The target is the LTD (lamin tail domain) of the Caenorhabditis elegans intermediate filament protein ifp-1. Its binding site spans strands bearing aromatic and polar side chains, along with loops rich in lysine and arginine.

Target sequence: NFQRFTRWYKGRVKISDVTADFVQLVNRSSKKSADVGGFKLIHEFGNKSVYVDLPVGLILAPKDSLKIYARGATHERGAVIAEIDFFDTTIHTNTSIRNTNNEVKSWFVYTS

Starting design, an 86-residue minibinder: DAELLRTLREMRDDLEAEQKRSPAPSIDDMIQVIEPRIKFLERRMAGGPSYYYPDEEYAEDEKPVSPEELVAETLRTYEAIKRQLQ

Folding the sequences together gives this model.
């Protein structure tokens, strides 16, 4: 349930949506691939955080997207799964993606 | 420009104090975002570029950001994080 959100992104990879079922990443470039292997997704809600490490070799072609699924959601086989039944979208939350150097590349904030 | 820089520095200092008191990933994320923006304004006041370019890995269709837009977006995000921490 969206009340309000703010997002920031840096470079080609951005978080395009956060739902109870998944977090979606997109490569914004029409020309360049983005290597997201080893990137870290952090979903923070209340005083809790869930971390997901993206597997090595994961590359987003130009304009392509990737869904990172909650454990309780219906998903394709081989999908990247977070260790949470469902992502929280009912309270103020911060979801971010960081590269292998722990640098923030994008975030997605639910707020009121 | 001096007011915009002061605004960013105040937000950064507040978040650093909060991080020592009650660490959170969102605080760390925000500090990481603010610091390059402060450096951009410092360089601009010294005769540097007039528009903000977040990094060299821009998507080819990304537009540069004005100082006013940069600080306004930063402030909105800072306020959201402060509400989250309540």
């Amino acid at each position: 349930n969206f009340q309000r959100f703010t997002r920031w992104y840096k470079g080609r990879v951005k978080i395009s949506d956060v739902t109870a079922d998944f977090v979606q990443l997109v490569n914004r470039s029409s020309k360049k691939s983005a290597d997201v292997g080893g990137f870290k997704l952090i979903h923070e809600f209340g005083n809790k955080s869930v971390y997901v490490d993206l597997p090595v070799g994961l590359i987003l072609a130009p304009k392509d997207s990737l869904k990172i699924y909650a454990r309780g959601a219906t998903h394709e086989r081989g999908a990247v799964i977070a260790e949470i039944d469902f992502f929280d979208t009912t309270i103020h939350t911060n979801t971010s993606i960081r590269n292998t150097n722990n640098e923030v590349k994008s975030w997605f904030v639910y707020t009121s | 420009d001096a007011e915009l820089l002061r605004t960013l520095r105040e937000m950064r200092d507040d978040l650093e104090a909060e991080q020592k008191r009650s660490p959170a990933p969102s605080i760390d994320d925000m500090i990481q975002v603010i610091e390059p923006r402060i450096k951009f304004l410092e360089r601009r006041m010294a005769g540097g570029p007039s528009y903000y370019y977040p990094d060299e890995e821009y998507a080819e269709d990304e537009k540069p950001v004005s100082p006013e837009e940069l600080v306004a977006e930063t402030l909105r995000t800072y306020e959201a994080i402060k509400r989250q921490l309540q």

All structures and binding effects described here are computed predictions; none is measured. Each candidate makes substitutions in the running best binder and is compared with it.

## Candidate 1: positions 76 and 80

Per the model, R to E at position 76 with A to W at position 80 probably lowers affinity. In helix 3, E76 replaces a like-charge approach to target R4 with a salt bridge to target R7. Position 80 moves from target T111 to F5 and R7. The binder shifts and loses contacts with target W8 and W107, which may outweigh the new bridge. The starting design stays.

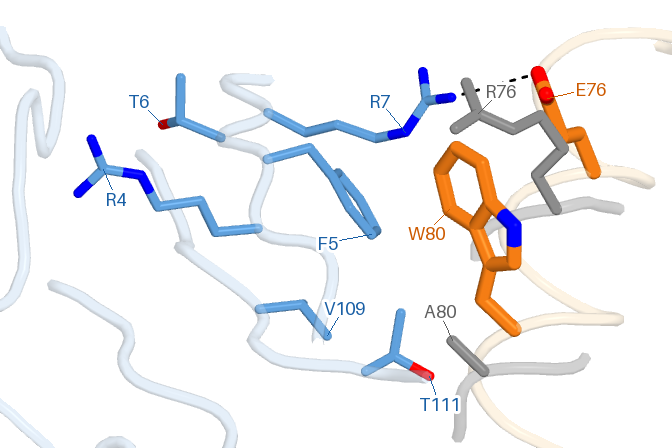
R to E at position 76 and A to W at position 80, with old side chains gray, new ones orange, and target residues, including R4, F5, R7 and T111, blue. Each close-up shows one of several predicted models, with close polar atoms joined by dashes; the discussion ignores those that don't recur across predictions.

## Candidate 2: positions 25 and 84

The prediction is that P to K at position 25 with Q to S at position 84 greatly weakens binding. Originally, P25 in helix 2 rests against target I42 and E44, and Q84 in helix 3 against target H92. The new complex cannot be modelled reliably, so contacts cannot explain the loss. Neither substitution is kept.

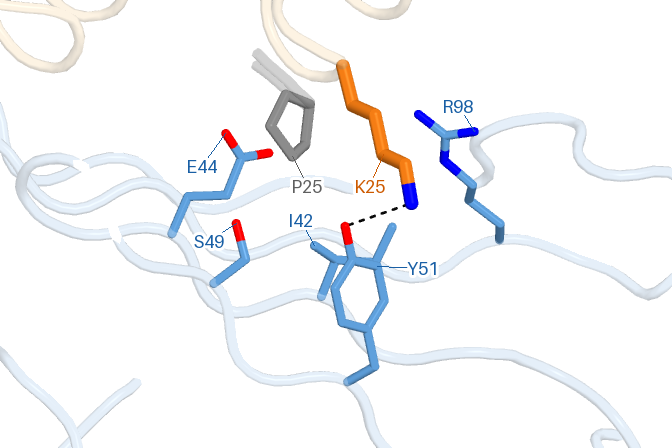
P to K at position 25, with target I42, E44 and R98.

## Candidate 3: positions 29 and 76

D to I at position 29 with R to E at position 76 has a less stable complex as its computed outcome. D29, in helix 2, hydrogen bonds to target N94 and S96 and pairs with target R98. An isoleucine side chain can do neither, but the binder's placement is now uncertain and E76 may share the blame. The starting design remains.

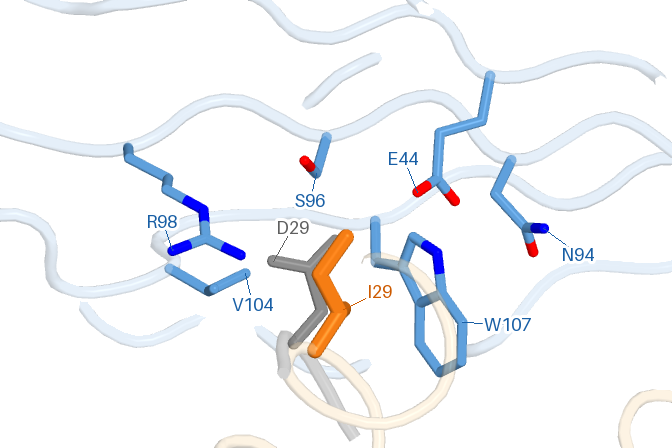
D to I at position 29, with target N94, S96 and R98.

## Candidate 4: positions 37 and 58

Per the model, R to Y at position 37 with Y to Q at position 58 probably leaves affinity about the same. In helix 2, Y37 only grazes target W8, where arginine had packed. Loop position 58 makes glancing contacts before and after. The binder shifts, gaining a salt bridge to target K10 but losing hydrogen bonds to target S29 and S30, perhaps an even trade. The pair is dropped.

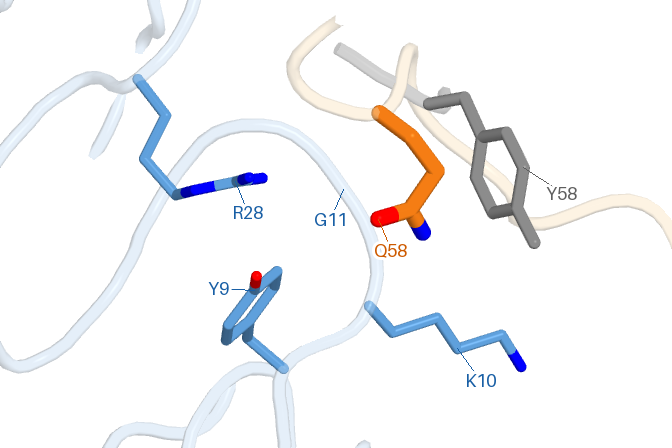
Y to Q at position 58, with target Y9, K10, G11 and R28.

## Candidate 5: positions 20 and 24

The expectation is that K to R at position 20 with A to R at position 24 strengthens binding. Loop residue A24 scarcely reaches target E44, whereas the longer, positive arginine forms a salt bridge with it and hydrogen bonds to target N47 and the G46 backbone. Position 20, in helix 1, has no lasting contact either way, so R24 is the likelier contributor, though it is not tested alone. This becomes the running best.

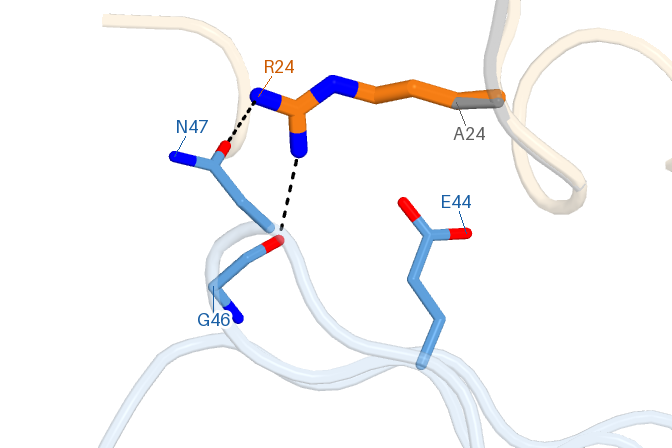
A to R at position 24, with target E44, G46 and N47.

## Candidate 6: positions 37 and 61

For R to G at position 37 with D to Q at position 61, the predicted outcome is essentially unchanged stability. Glycine gives up a faint touch on target W8, while loop residue Q61 newly lies against target R28 and hydrogen bonds to its backbone. The added contacts bring no evident benefit, and the running best stands.

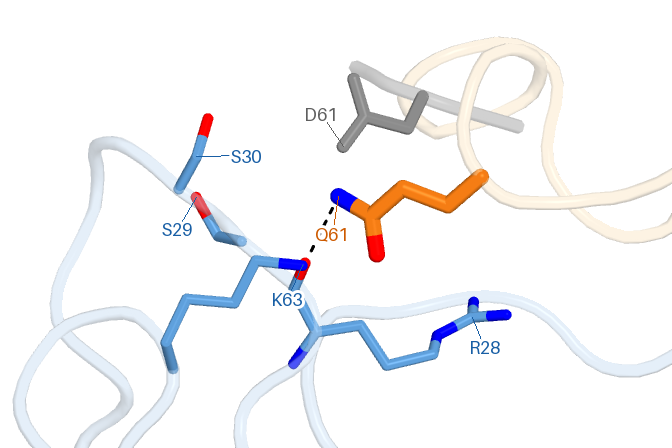
D to Q at position 61, with target R28, S29 and S30.

## Candidate 7: positions 29 and 80

Per the model, D to T at position 29 with A to W at position 80 probably boosts affinity. T29 gives up hydrogen bonds to target N94 and S96, holds target R98 by a hydrogen bond instead of a salt bridge, and meets target W107 as well as V104. Its hydroxyl and methyl may suit this partly polar, partly hydrophobic patch. W80 lies on target T111, as alanine did. It also appears in candidate 1, so tryptophan here does not guarantee a gain. Both substitutions carry forward.

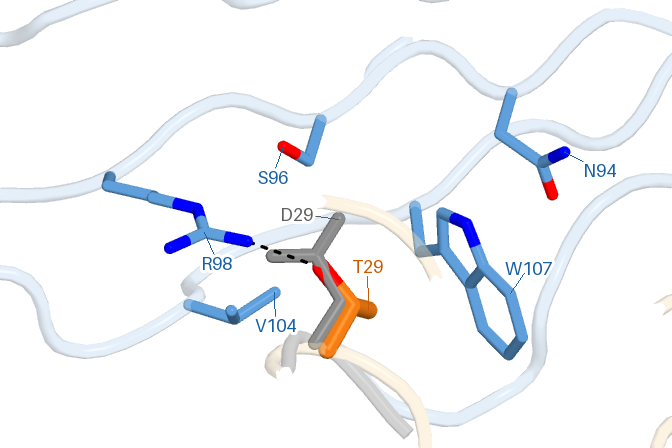
D to T at position 29, with target R98, V104 and W107.

## Candidate 8: positions 25 and 77

The prediction is that P to N at position 25 with T to V at position 77 leaves binding about the same. N25 retains proline's packing and adds hydrogen bonds to target E44 and Y51. In helix 3, V77 reaches target T6 and W8 besides W107. However, binder R24 and S26 lose their bonds to target E44, possibly cancelling the gains. Neither substitution is kept.

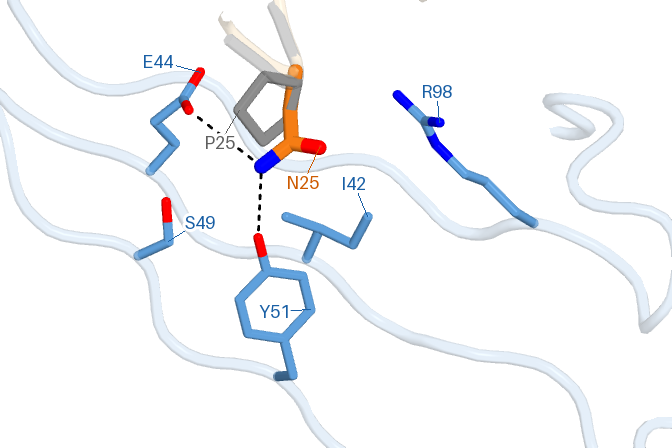
P to N at position 25, with target I42, E44 and Y51.

## Candidate 9: positions 58 and 77

The computed outcome of Y to E at position 58 with T to L at position 77 is a slightly more stable complex. E58 trades tyrosine's packing and hydrogen bond at target R12 for a salt bridge. L77 offers target W107 a larger hydrophobic partner, and binder W80 gains contact with target T93, N94 and V109. Charge pairing and packing may both help, although binder R24 loses its salt bridge. This is the new running best.

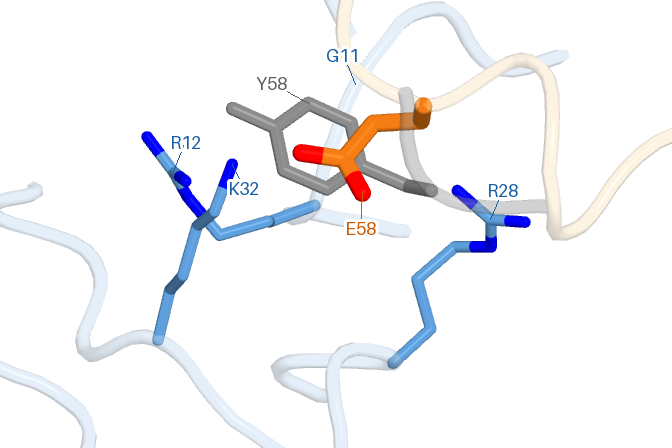
Y to E at position 58, with target G11 and R12.

## Candidate 10: positions 58 and 60

Per the model, E to D at position 58 with E to Q at position 60 probably does little to affinity. The shorter D58 exchanges the bridge to target R12 for hydrogen bonds to target S29 and the S30 backbone, plausibly of similar worth. Loop position 60 loses only a marginal contact with target K31. The running best is retained.

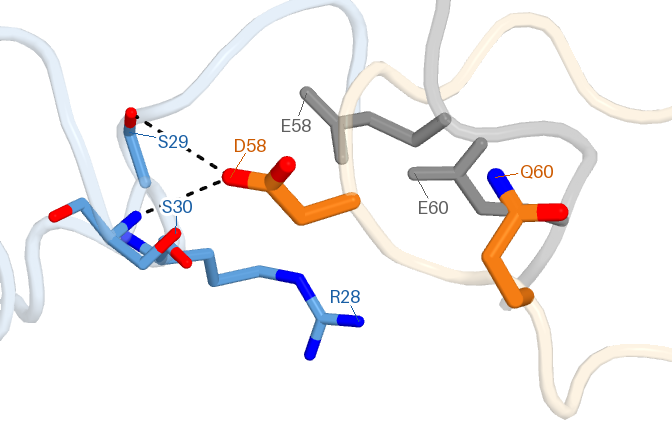
E to D at position 58 and E to Q at position 60, with the old binder overlaid on the new pose beside target R28, S29 and S30.

## Candidate 11: positions 33 and 57

The expectation is that V to F at position 33 with E to D at position 57 leaves binding roughly unchanged. In helix 2, F33 sits against target W8 and W107 just as valine does, suggesting that the smaller side chain suffices. Loop residue D57 loses the salt bridge to target R12, while binder R24 regains its bridge to target E44. The pair is set aside.

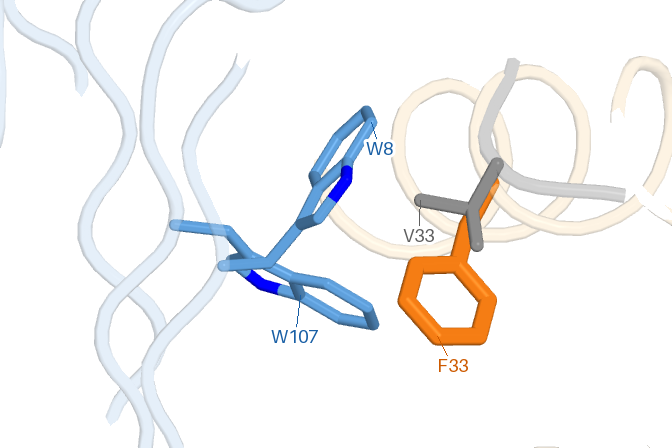
V to F at position 33, with target W8 and W107.

## Candidate 12: positions 36 and 61

For P to D at position 36 with D to E at position 61, the modelled outcome is slight stabilization of the complex. P36, in helix 2, has no consistent partner, but aspartate lies against target K10 and forms a salt bridge. Position 61 loses a light touch on target R28. The new charge pair is a plausible cause, though it is not isolated. Both substitutions join the running best.

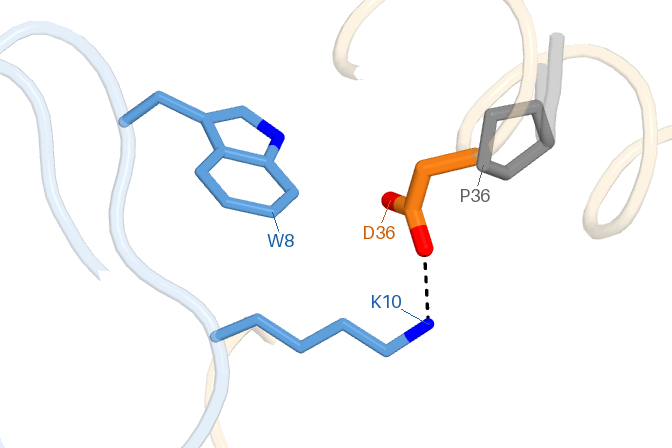
P to D at position 36, with target W8 and K10.

## Candidate 13: positions 28 and 77

Per the model, D to E at position 28 with L to I at position 77 probably lowers affinity. In helix 2, E28 preserves aspartate's bonds to target R98 and N102. I77 keeps target W107 and adds target R4. These local contacts do not explain the decline, which may reflect losses elsewhere, such as binder V33 leaving target W8. Neither is kept.

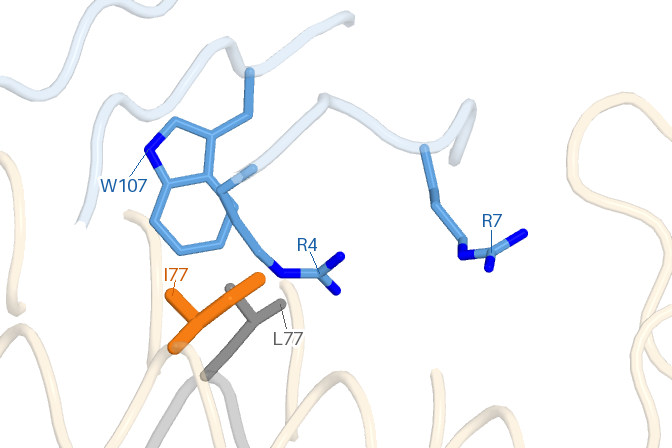
L to I at position 77, with target R4, R7 and W107.

## Candidate 14: positions 25 and 36

The prediction is that P to N at position 25 with D to F at position 36 leaves binding much as it is. N25 again adds hydrogen bonds to target E44 and Y51. F36 lies against target W8 and K10 but cannot form aspartate's salt bridge, and binder E57 loses its bridges to target R12 and K32. Gains and losses appear to balance, and the running best stays.

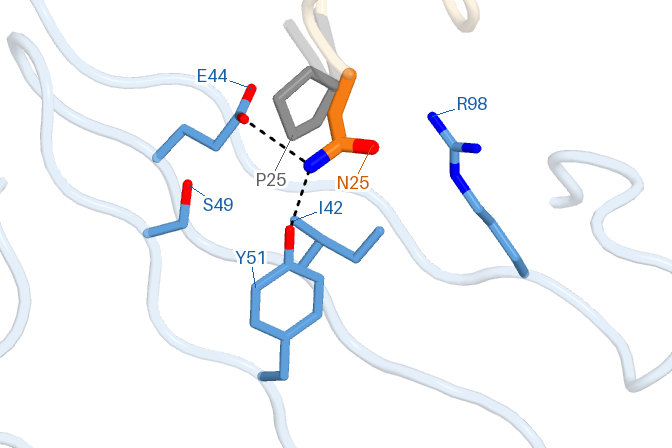
P to N at position 25, with target E44, Y51 and R98.

## Candidate 15: positions 62 and 77

The computed outcome of E to A at position 62 with L to E at position 77 is a destabilized complex. Alanine removes the loop glutamate's hydrogen bond to target Y9 and salt bridge to target R28. E77 pairs with target R7 but puts a charge against target W107, and the binder shifts. Either substitution could be responsible, and both are dropped.

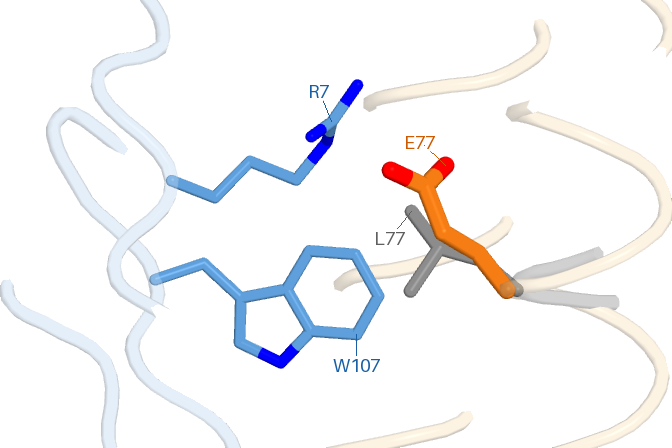
L to E at position 77, with target R7 and W107.

## Candidate 16: positions 32 and 52

Per the model, Q to Y at position 32 with Y to L at position 52 probably lowers affinity. In helix 2, Q32 hydrogen bonds to the backbone of target N102 and V104. Tyrosine adds contact with target W8 but loses both bonds, suggesting that the amide fits better. Loop position 52 also loses its slight contact with target W8 and may contribute. The running best is unchanged.

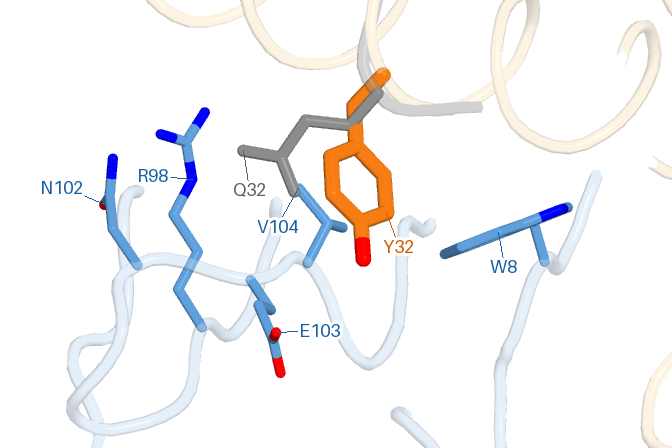
Q to Y at position 32, with target W8, N102 and V104.

## The overall best

Candidate 12 is the overall best, carrying R20, R24, T29, D36, E58, E61, L77 and W80. It is predicted to bind far better than the starting design, with moderate confidence in the modelled interface.

Final sequence: DAELLRTLREMRDDLEAEQRRSPRPSIDTMIQVIEDRIKFLERRMAGGPSYYYPDEEEAEEEKPVSPEELVAETLRLYEWIKRQLQ

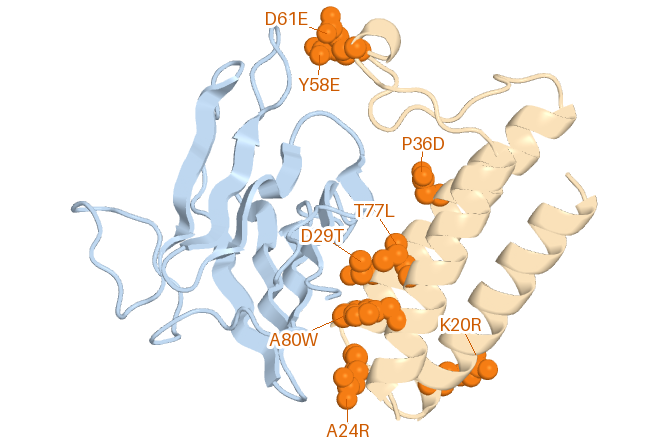
The whole final complex, with the target pale blue, the binder pale orange, and side chains that differ from the start as orange spheres.

## What this target wants

The predictions favor hydrophobic cover for target W107, supplied by binder M30, V33, L77 and I81, with V33 also meeting target W8 and W80 resting on target V109 and T111. Beside this core, they favor polar groups: a small hydroxyl-bearing residue at binder position 29, aspartate at 28 for target R98, and glutamine at 32 for the target backbone. Binder R24, P25 and S26 hold the region around target E44 and N47.

Acidic side chains suit the target's basic residues, with binder D36 facing K10, E57 facing R12 and K32, and E62 facing R28.

Because substitutions come in pairs, the warnings are tentative. The predictions disfavor designs with lysine at binder position 25 and serine at 84, isoleucine at 29, tyrosine at 32, alanine at 62, or glutamate at 76 or 77. Even the conservative pairing of E28 and I77 fares worse. A new contact seems worthwhile only when it outweighs what the rest of the interface gives up.